# Substitutions in a nanobody designed against a copper(I)-binding protein

The target was a copper(I)-binding protein from Hyphomicrobiales: MIDRRSLLAAPALLVTVPAFAHSYRHGDLMIGHAWCLPSEGATTRAFMPLAVVQDQPDALVSARTEAAEAVEFRPVAGGPAAPRWDIVPRRPIGMRSDGPHLLLTGLKRPLKVRDRFPLTLVFQRNGAKEVEVWVERAPYST

The starting nanobody, numbered sequentially along its chain, was: DVQLVESGGGLVQPGGSLRLSCAASESIFSGDLLAWYRQGPGEQRELVAVINEAGQSDYADSVKGRFTISRDNAKNMVYLLMSNLRPEDTAVYYCNRIVTGPWGQGTQVTVSS

Modelled complex:
């Protein structure tokens, strides 16, 4: 007569494990997989897709990581560093090694394939977001 | 190169529904943002929906609440479920990665009484 007791939910031990995500939603900003090239030198290039779909623009206004002295925005391949990177509604930013990218300078250590490090991105409207950067020869090793 | 093939378009009455599909020739979905765009008569191509690797999505205000983007990583597929269609949704619909690349042929959606 205690058939309801047969559904006793033993408390599942919920172990919350911090995990580094491959992609993110930060407010209305969509951020894809962040990765960078391996490097034995002072610089590397980093990439992630960025999009805002709503009618409210945003901008990447600074970025920092303990892996490097500085992070520069290079929205035009071969062009100069920009002080900000505007994110226009429904015109996503696609970064790639032969195109738009972030430039990490003053690397504090060699970056080897399979390394990971945090990068803080600061957006004018959506504020700061920490992402995990994966060191890869190509996105997802393709 | 990766090929993207859109399908599932057609002629539908206002208030109707369609499910668009996008097949990729190889696995391209890890980490990239995937999107549906549309191009109406005489219009520029515009982004209407985006989805990330984790399945989080966002939509242009003009389609929010009516369209649903989804992905099936095992099948290398992206979908757009369109509900409560309106004449202004008439367009050629395209899928693509956020990183620029070649476009597919698209699939025509026509909403007409």
């Amino acid at each position: 007569m205690i058939d309801r007791r047969s559904l006793l939910a033993a408390p599942a031990l919920l172990v919350t494990v911090p995990a580094f995500a491959h992609s993110y939603r930060h407010g209305d900003l969509m951020i894809g997989h962040a990765w960078c090239l391996p490097s034995e030198g002072a610089t590397t290039r980093a990439f992630m897709p960025l999009a805002v779909v709503q009618d409210q623009p945003d901008a990447l206004v600074s970025a920092r990581t303990e892996a490097a002295e500085a992070v520069e925005f290079r929205p035009v391949a071969g062009g100069p560093a920009a002080p900000r990177w505007d994110i226009v509604p429904r015109r996503p930013i696609g970064m790639r090694s032969d195109g738009p990218h972030l430039l990490l300078t003053g690397l504090k250590r060699p970056l080897k394939v399979r390394d990971r490090f945090p990068l803080t991105l600061v957006f004018q409207r959506n504020g700061a977001k920490e992402v995990e950067v994966w060191v890869e020869r190509a996105p997802y090793s393709t | 190169d990766v090929q993207l093939v859109e399908s599932g378009g057609g002629l539908v009455q206002p208030g109707g529904s369609l499910r668009l599909s996008c097949a990729a020739s190889e696995s391209i979905f890890s980490g990239d943002l995937l999107a549906w765009y549309r191009q109406g008569p005489g219009e520029q191509r515009e982004l209407v929906a985006v989805i990330n690797e984790a399945g989080q999505s966002d939509y242009a205000d003009s389609v929010k609440g009516r369209f649903t983007i989804s992905r099936d990583n095992a099948k290398n597929m992206v979908y757009l479920l369109m509900s409560n269609l309106r004449p202004e949704d008439t367009a050629v619909y395209y899928c693509n990665r956020i990183v620029t690349g070649p476009w597919g042929q698209g699939t025509q959606v026509t909403v007409s009484s």

All structures and binding outcomes here were predicted by computation, and none is an experimental measurement.

Variant 1. The nanobody's CDR2 was changed from N to T at position 52, and the variant outperformed the starting design in silico. N52 had rested against target S23 and M30, whereas T52 lay against S23 and Y24. In CDR1, binder D32 gained a hydrogen bond to the backbone of target H33, although binder Y59 lost its backbone hydrogen bond to target Q54. The compact, branched threonine may have fitted better beside the target strand. This variant became the parent sequence.

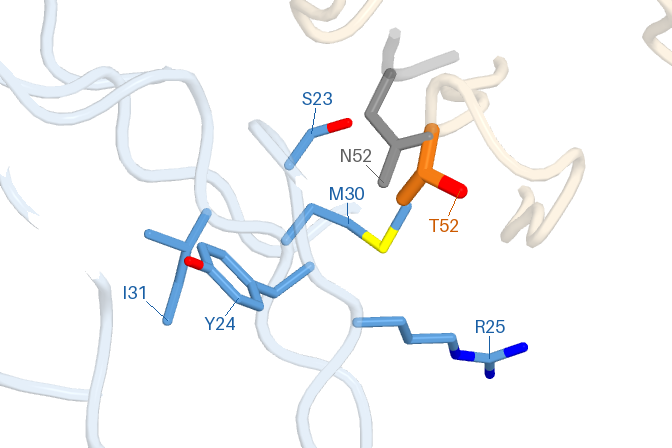
N to T at position 52 near target S23, Y24 and M30, with the old side chain gray, the new one orange and target residues blue. Only one of the repeated predictions is pictured each time, with dashes for its possible hydrogen bonds; the discussion ignores those that don't recur across predictions.

Variant 2. Two CDR2 substitutions, Q to E at position 56 and D to N at position 58, together outperformed the parent sequence in silico. E56 lay against target R25, as Q56 had. N58 gave up the aspartate's salt bridge with R25 but kept the hydrogen bond to target Q54, touched M30, and hydrogen-bonded to the backbone of G27 and D28. A neutral side chain may have been easier to accommodate near the acidic D28, though neither substitution was tested alone. Both were carried forward.

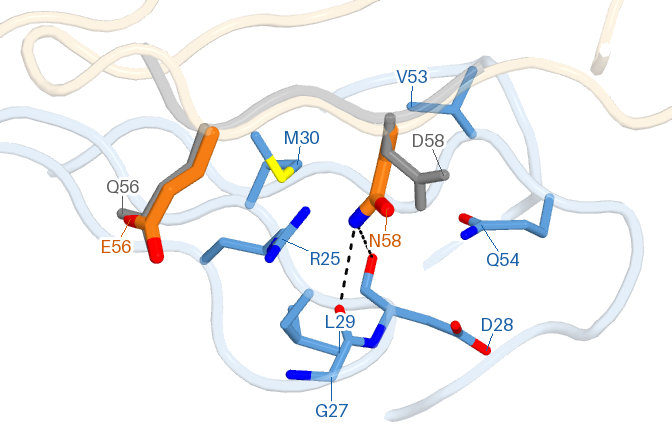
Q to E at position 56 and D to N at position 58, with target R25, G27, D28, M30 and Q54.

Variant 3. With T to D at position 100, in CDR3, the design matched the parent sequence in silico. Neither side chain made lasting contact with the target, so the new charge apparently had no partner. T100 was retained.

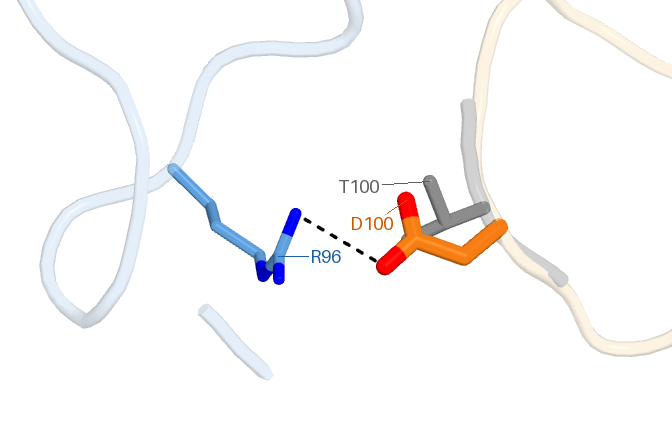
T to D at position 100, shown with target R96.

Variant 4. Another CDR3 substitution, P to I at position 102, left in silico performance about the same. Like the proline, the isoleucine had no persistent target contact, and a hydrophobic group offers little unless it can be buried. The parent sequence stood.

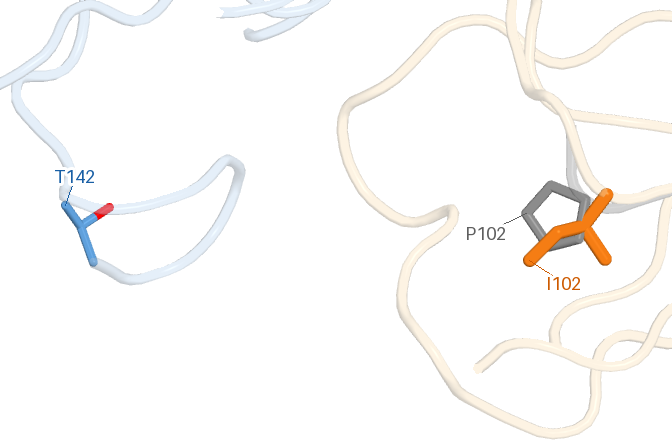
P to I at position 102, shown with target T142.

Variant 5. Combining S to Y at position 57 with N to F at position 58 gave a variant that underperformed the parent sequence by a wide margin in silico. The backbone of S57 had hydrogen-bonded to target R25, but Y57 only grazed R25 and M30. F58 spread over the surface around target D28, M30 and V53, yet its ring could not reproduce the asparagine's hydrogen bonds. Binder T52 also lost contact with target Y24 and R25. The adjacent rings probably displaced CDR2, although their separate effects were unknown. Both were dropped.

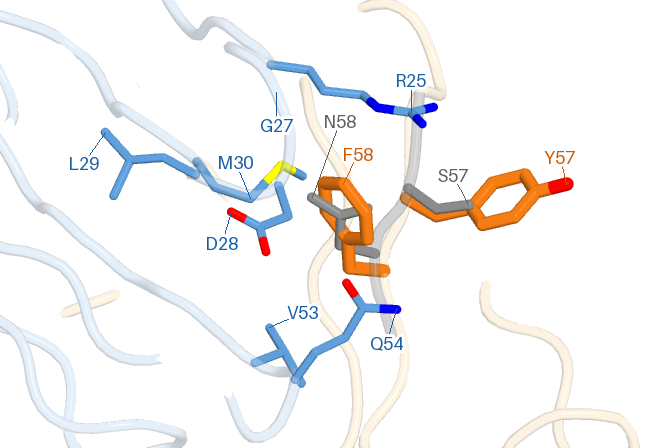
S to Y at position 57 and N to F at position 58, with target R25, D28, M30, V53 and Q54.

Variant 6. In CDR1, G to P at position 31 performed on a par with the parent sequence in silico. Proline lacks an amide hydrogen, and the glycine's backbone-to-backbone hydrogen bond with target S23 disappeared. Another backbone hydrogen bond to S23 survived, and the ring met target H22, perhaps offsetting the loss. G31 stayed.

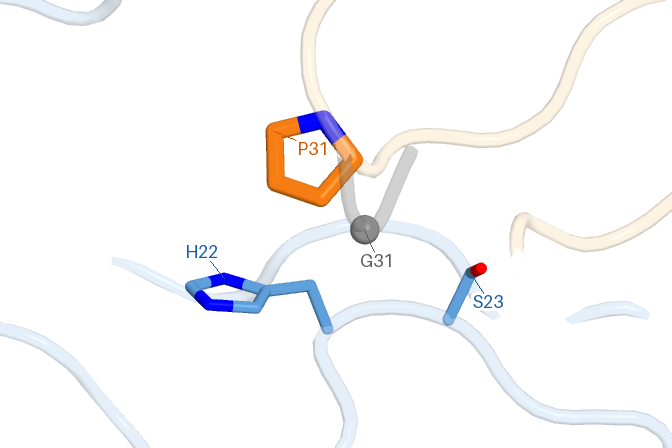
G to P at position 31, beside target H22 and S23.

Variant 7. The substitution V to Y at position 50, in CDR2, greatly underperformed the parent sequence in silico. Tyrosine touched the same target residues as valine, M30 and V53, but the nanobody shifted on the target. In CDR1, binder G31 and D32 lost hydrogen bonds to target S23 and H33, and new framework contacts with target R91 and P92 did not compensate. This hydrophobic patch seemed to have room for valine but not for a large ring. The variant was discarded.

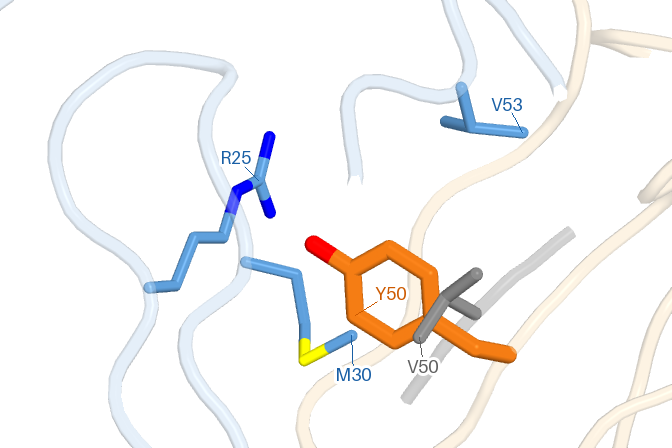
V to Y at position 50, with target R25, M30 and V53.

Variant 8. Paired substitutions, G to Q at position 31 and T to K at position 52, underperformed the parent sequence in silico. Q31 touched target H22 but lost the glycine's hydrogen bonds to S23. K52 contacted target M30 in place of R25, while binder E53 and N58 lost hydrogen bonds to target S23 and G27, respectively. A long, positive side chain near R25 was a plausible liability, but the pairing prevented assigning blame. Neither was kept.

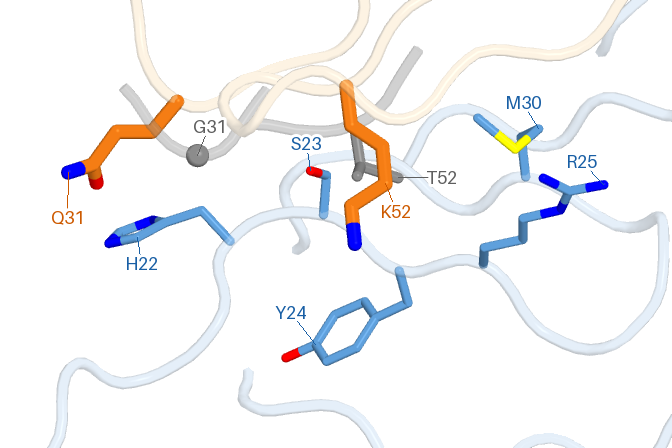
G to Q at position 31 and T to K at position 52, with target H22, S23, Y24, R25 and M30.

Variant 9. Making F to A at position 29, in CDR1, and I to V at position 51, in CDR2, produced no clear change in silico. Position 29 had no stable target contact in either form, and both isoleucine and valine merely brushed target M30. Trimming these side chains apparently removed little that the interface used. The parent sequence was unchanged.

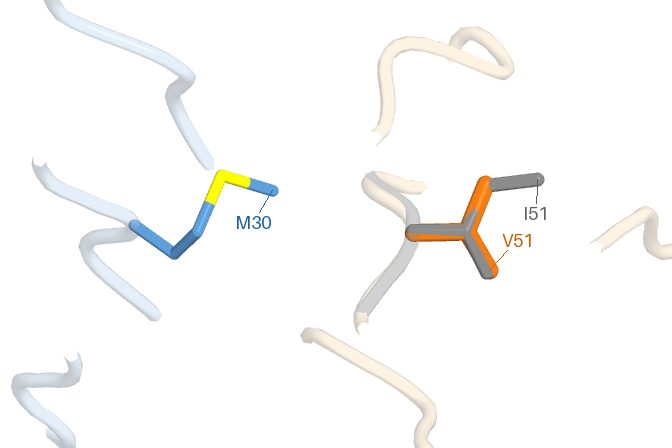
I to V at position 51, near target M30.

Variant 10. The design with N to S at position 58 was level with the parent sequence in silico. Serine lay against target M30 and V53 and made none of the asparagine's hydrogen bonds to G27, D28 or Q54. Those bonds were therefore probably dispensable, a reminder that a modelled hydrogen bond need not bring a net gain. N58 remained.

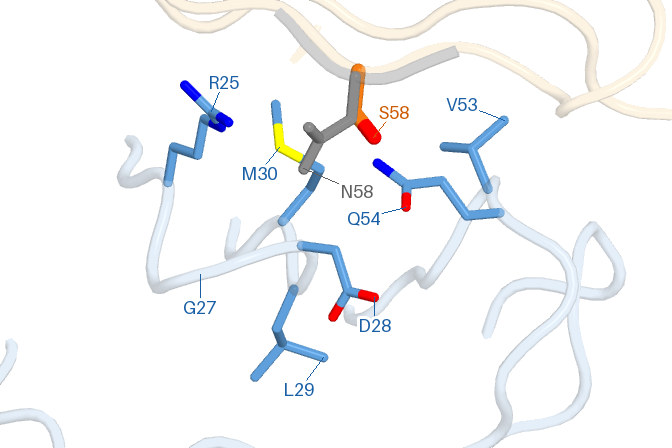
N to S at position 58, with target G27, D28, M30, V53 and Q54.

Variant 11. Two CDR1 substitutions, F to M at position 29 and G to R at position 31, neither outperformed nor underperformed the parent sequence in silico. M29, like F29, found no steady partner. R31 lost the backbone hydrogen bonds to target S23 but lay against target H22 and hydrogen-bonded to it, possibly an even exchange. Neither was adopted.

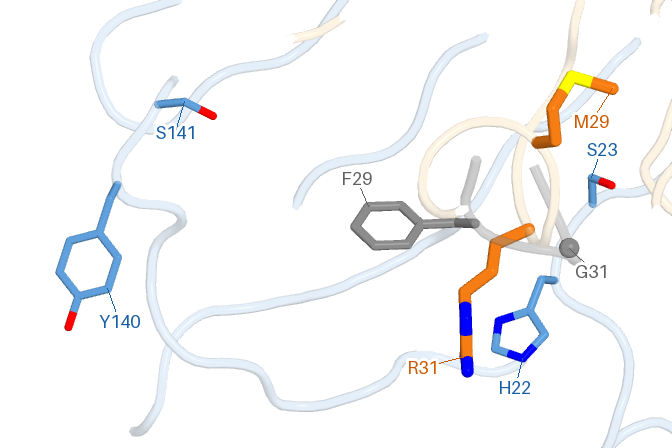
F to M at position 29 and G to R at position 31, with target H22, S23 and Y140.

Variant 12. After S to D at position 57, in silico performance was essentially unchanged. Aspartate preserved the backbone hydrogen bond to target R25 and added a salt bridge with it. However, binder N58 lost its contact with R25 and its hydrogen bond to target D28, which may have cancelled any benefit. S57 was retained.

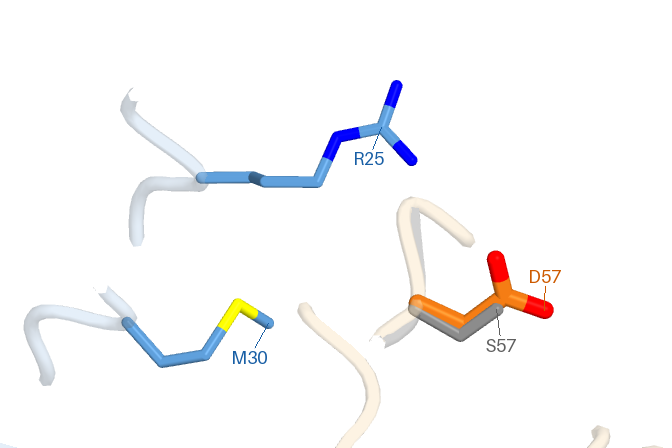
S to D at position 57, with target R25 and M30.

Variant 13. A variant carrying L to F at position 33, in CDR1, and P to H at position 102 underperformed the parent sequence in silico. L33 had nestled against target S23, M30, I31 and G32, whereas F33 left S23 and extended to P49, L50 and A51. The nanobody shifted, losing CDR1 hydrogen bonds to target S23 and H33 and the salt bridge between binder E46 and target R90. Since H102, like P102, had no lasting target contact, the bulkier F33 was the likelier cause, though it was not isolated. Both were rejected.

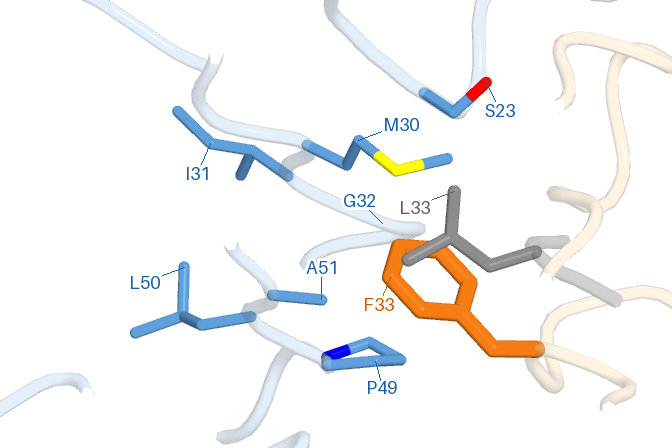
L to F at position 33, with target S23, M30, I31, G32, P49, L50 and A51.

Variant 14. Together, G to Y at position 31 and S to A at position 57 roughly equalled the parent sequence in silico. Y31 reached target H22 and Y140 and kept a backbone hydrogen bond to S23, though not the backbone-to-backbone one. A57 still hydrogen-bonded to target R25 through its backbone, suggesting that the serine hydroxyl was unnecessary. The parent sequence stood.

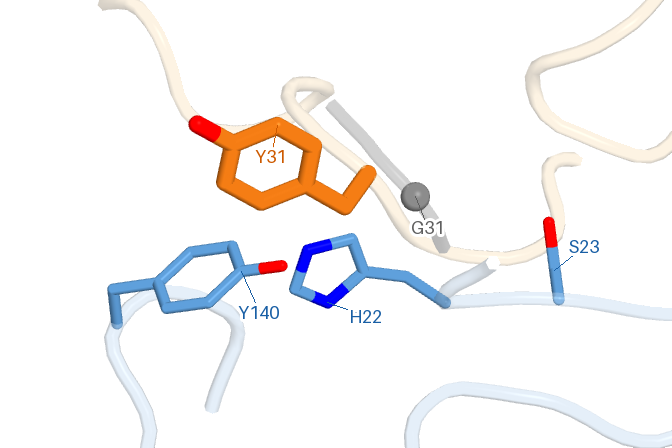
G to Y at position 31, with target H22, S23 and Y140.

Variant 15. The substitution T to H at position 52 underperformed the parent sequence in silico. Histidine touched target S23, Y24 and R25 just as threonine had, and binder E56 even gained a salt bridge with R25, so the contacts did not explain the decline. A preference for a compact, branched side chain would fit the results with asparagine, lysine and histidine. T52 was kept.

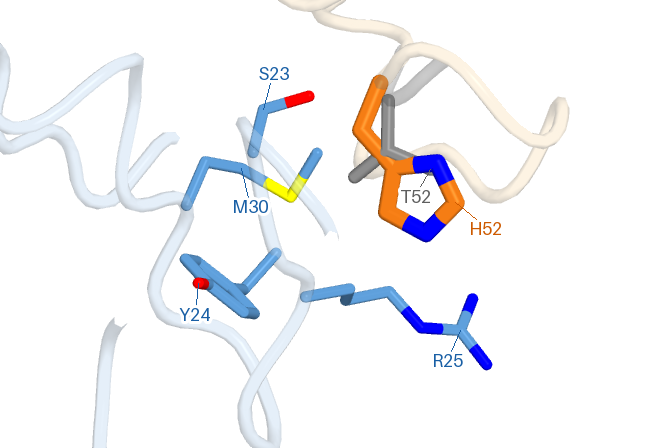
T to H at position 52, with target S23, Y24, R25 and M30.

The best design overall was variant 2, which carried T52, E56 and N58 and far outperformed the starting design in silico, with a confidently predicted interface: DVQLVESGGGLVQPGGSLRLSCAASESIFSGDLLAWYRQGPGEQRELVAVITEAGESNYADSVKGRFTISRDNAKNMVYLLMSNLRPEDTAVYYCNRIVTGPWGQGTQVTVSS

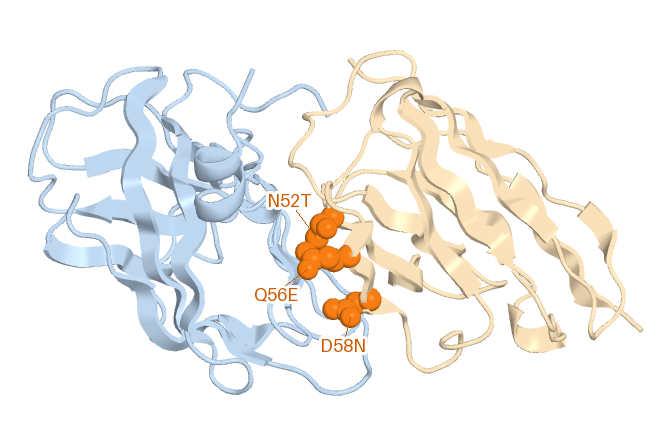
The whole final complex, with the target pale blue, the binder pale orange and the side chains that differ from the start as orange spheres.

For this target, the predictions favor medium or small aliphatic side chains around target M30, supplied by binder L33 and V50, and threonine at binder position 52 against target S23, Y24 and R25. They favor a small residue at position 57 that preserves the backbone hydrogen bond to R25, and a small, neutral, polar residue at 58, where asparagine and serine both served alongside E56. In the modelled complex, binder D32 and E53 added hydrogen bonds to target H33 and S23, binder L47 and I98 covered target P92, and binder E46 paired with target R90, although none of these binder residues was varied. Position 31 tolerated several side chains, and changes at 29, 51, 100 and 102 brought no gain. The predictions argue against added bulk at the center of the interface: every variant with an aromatic ring at 33, 50, 52, or 57 and 58 together underperformed, as did the one with lysine at 52.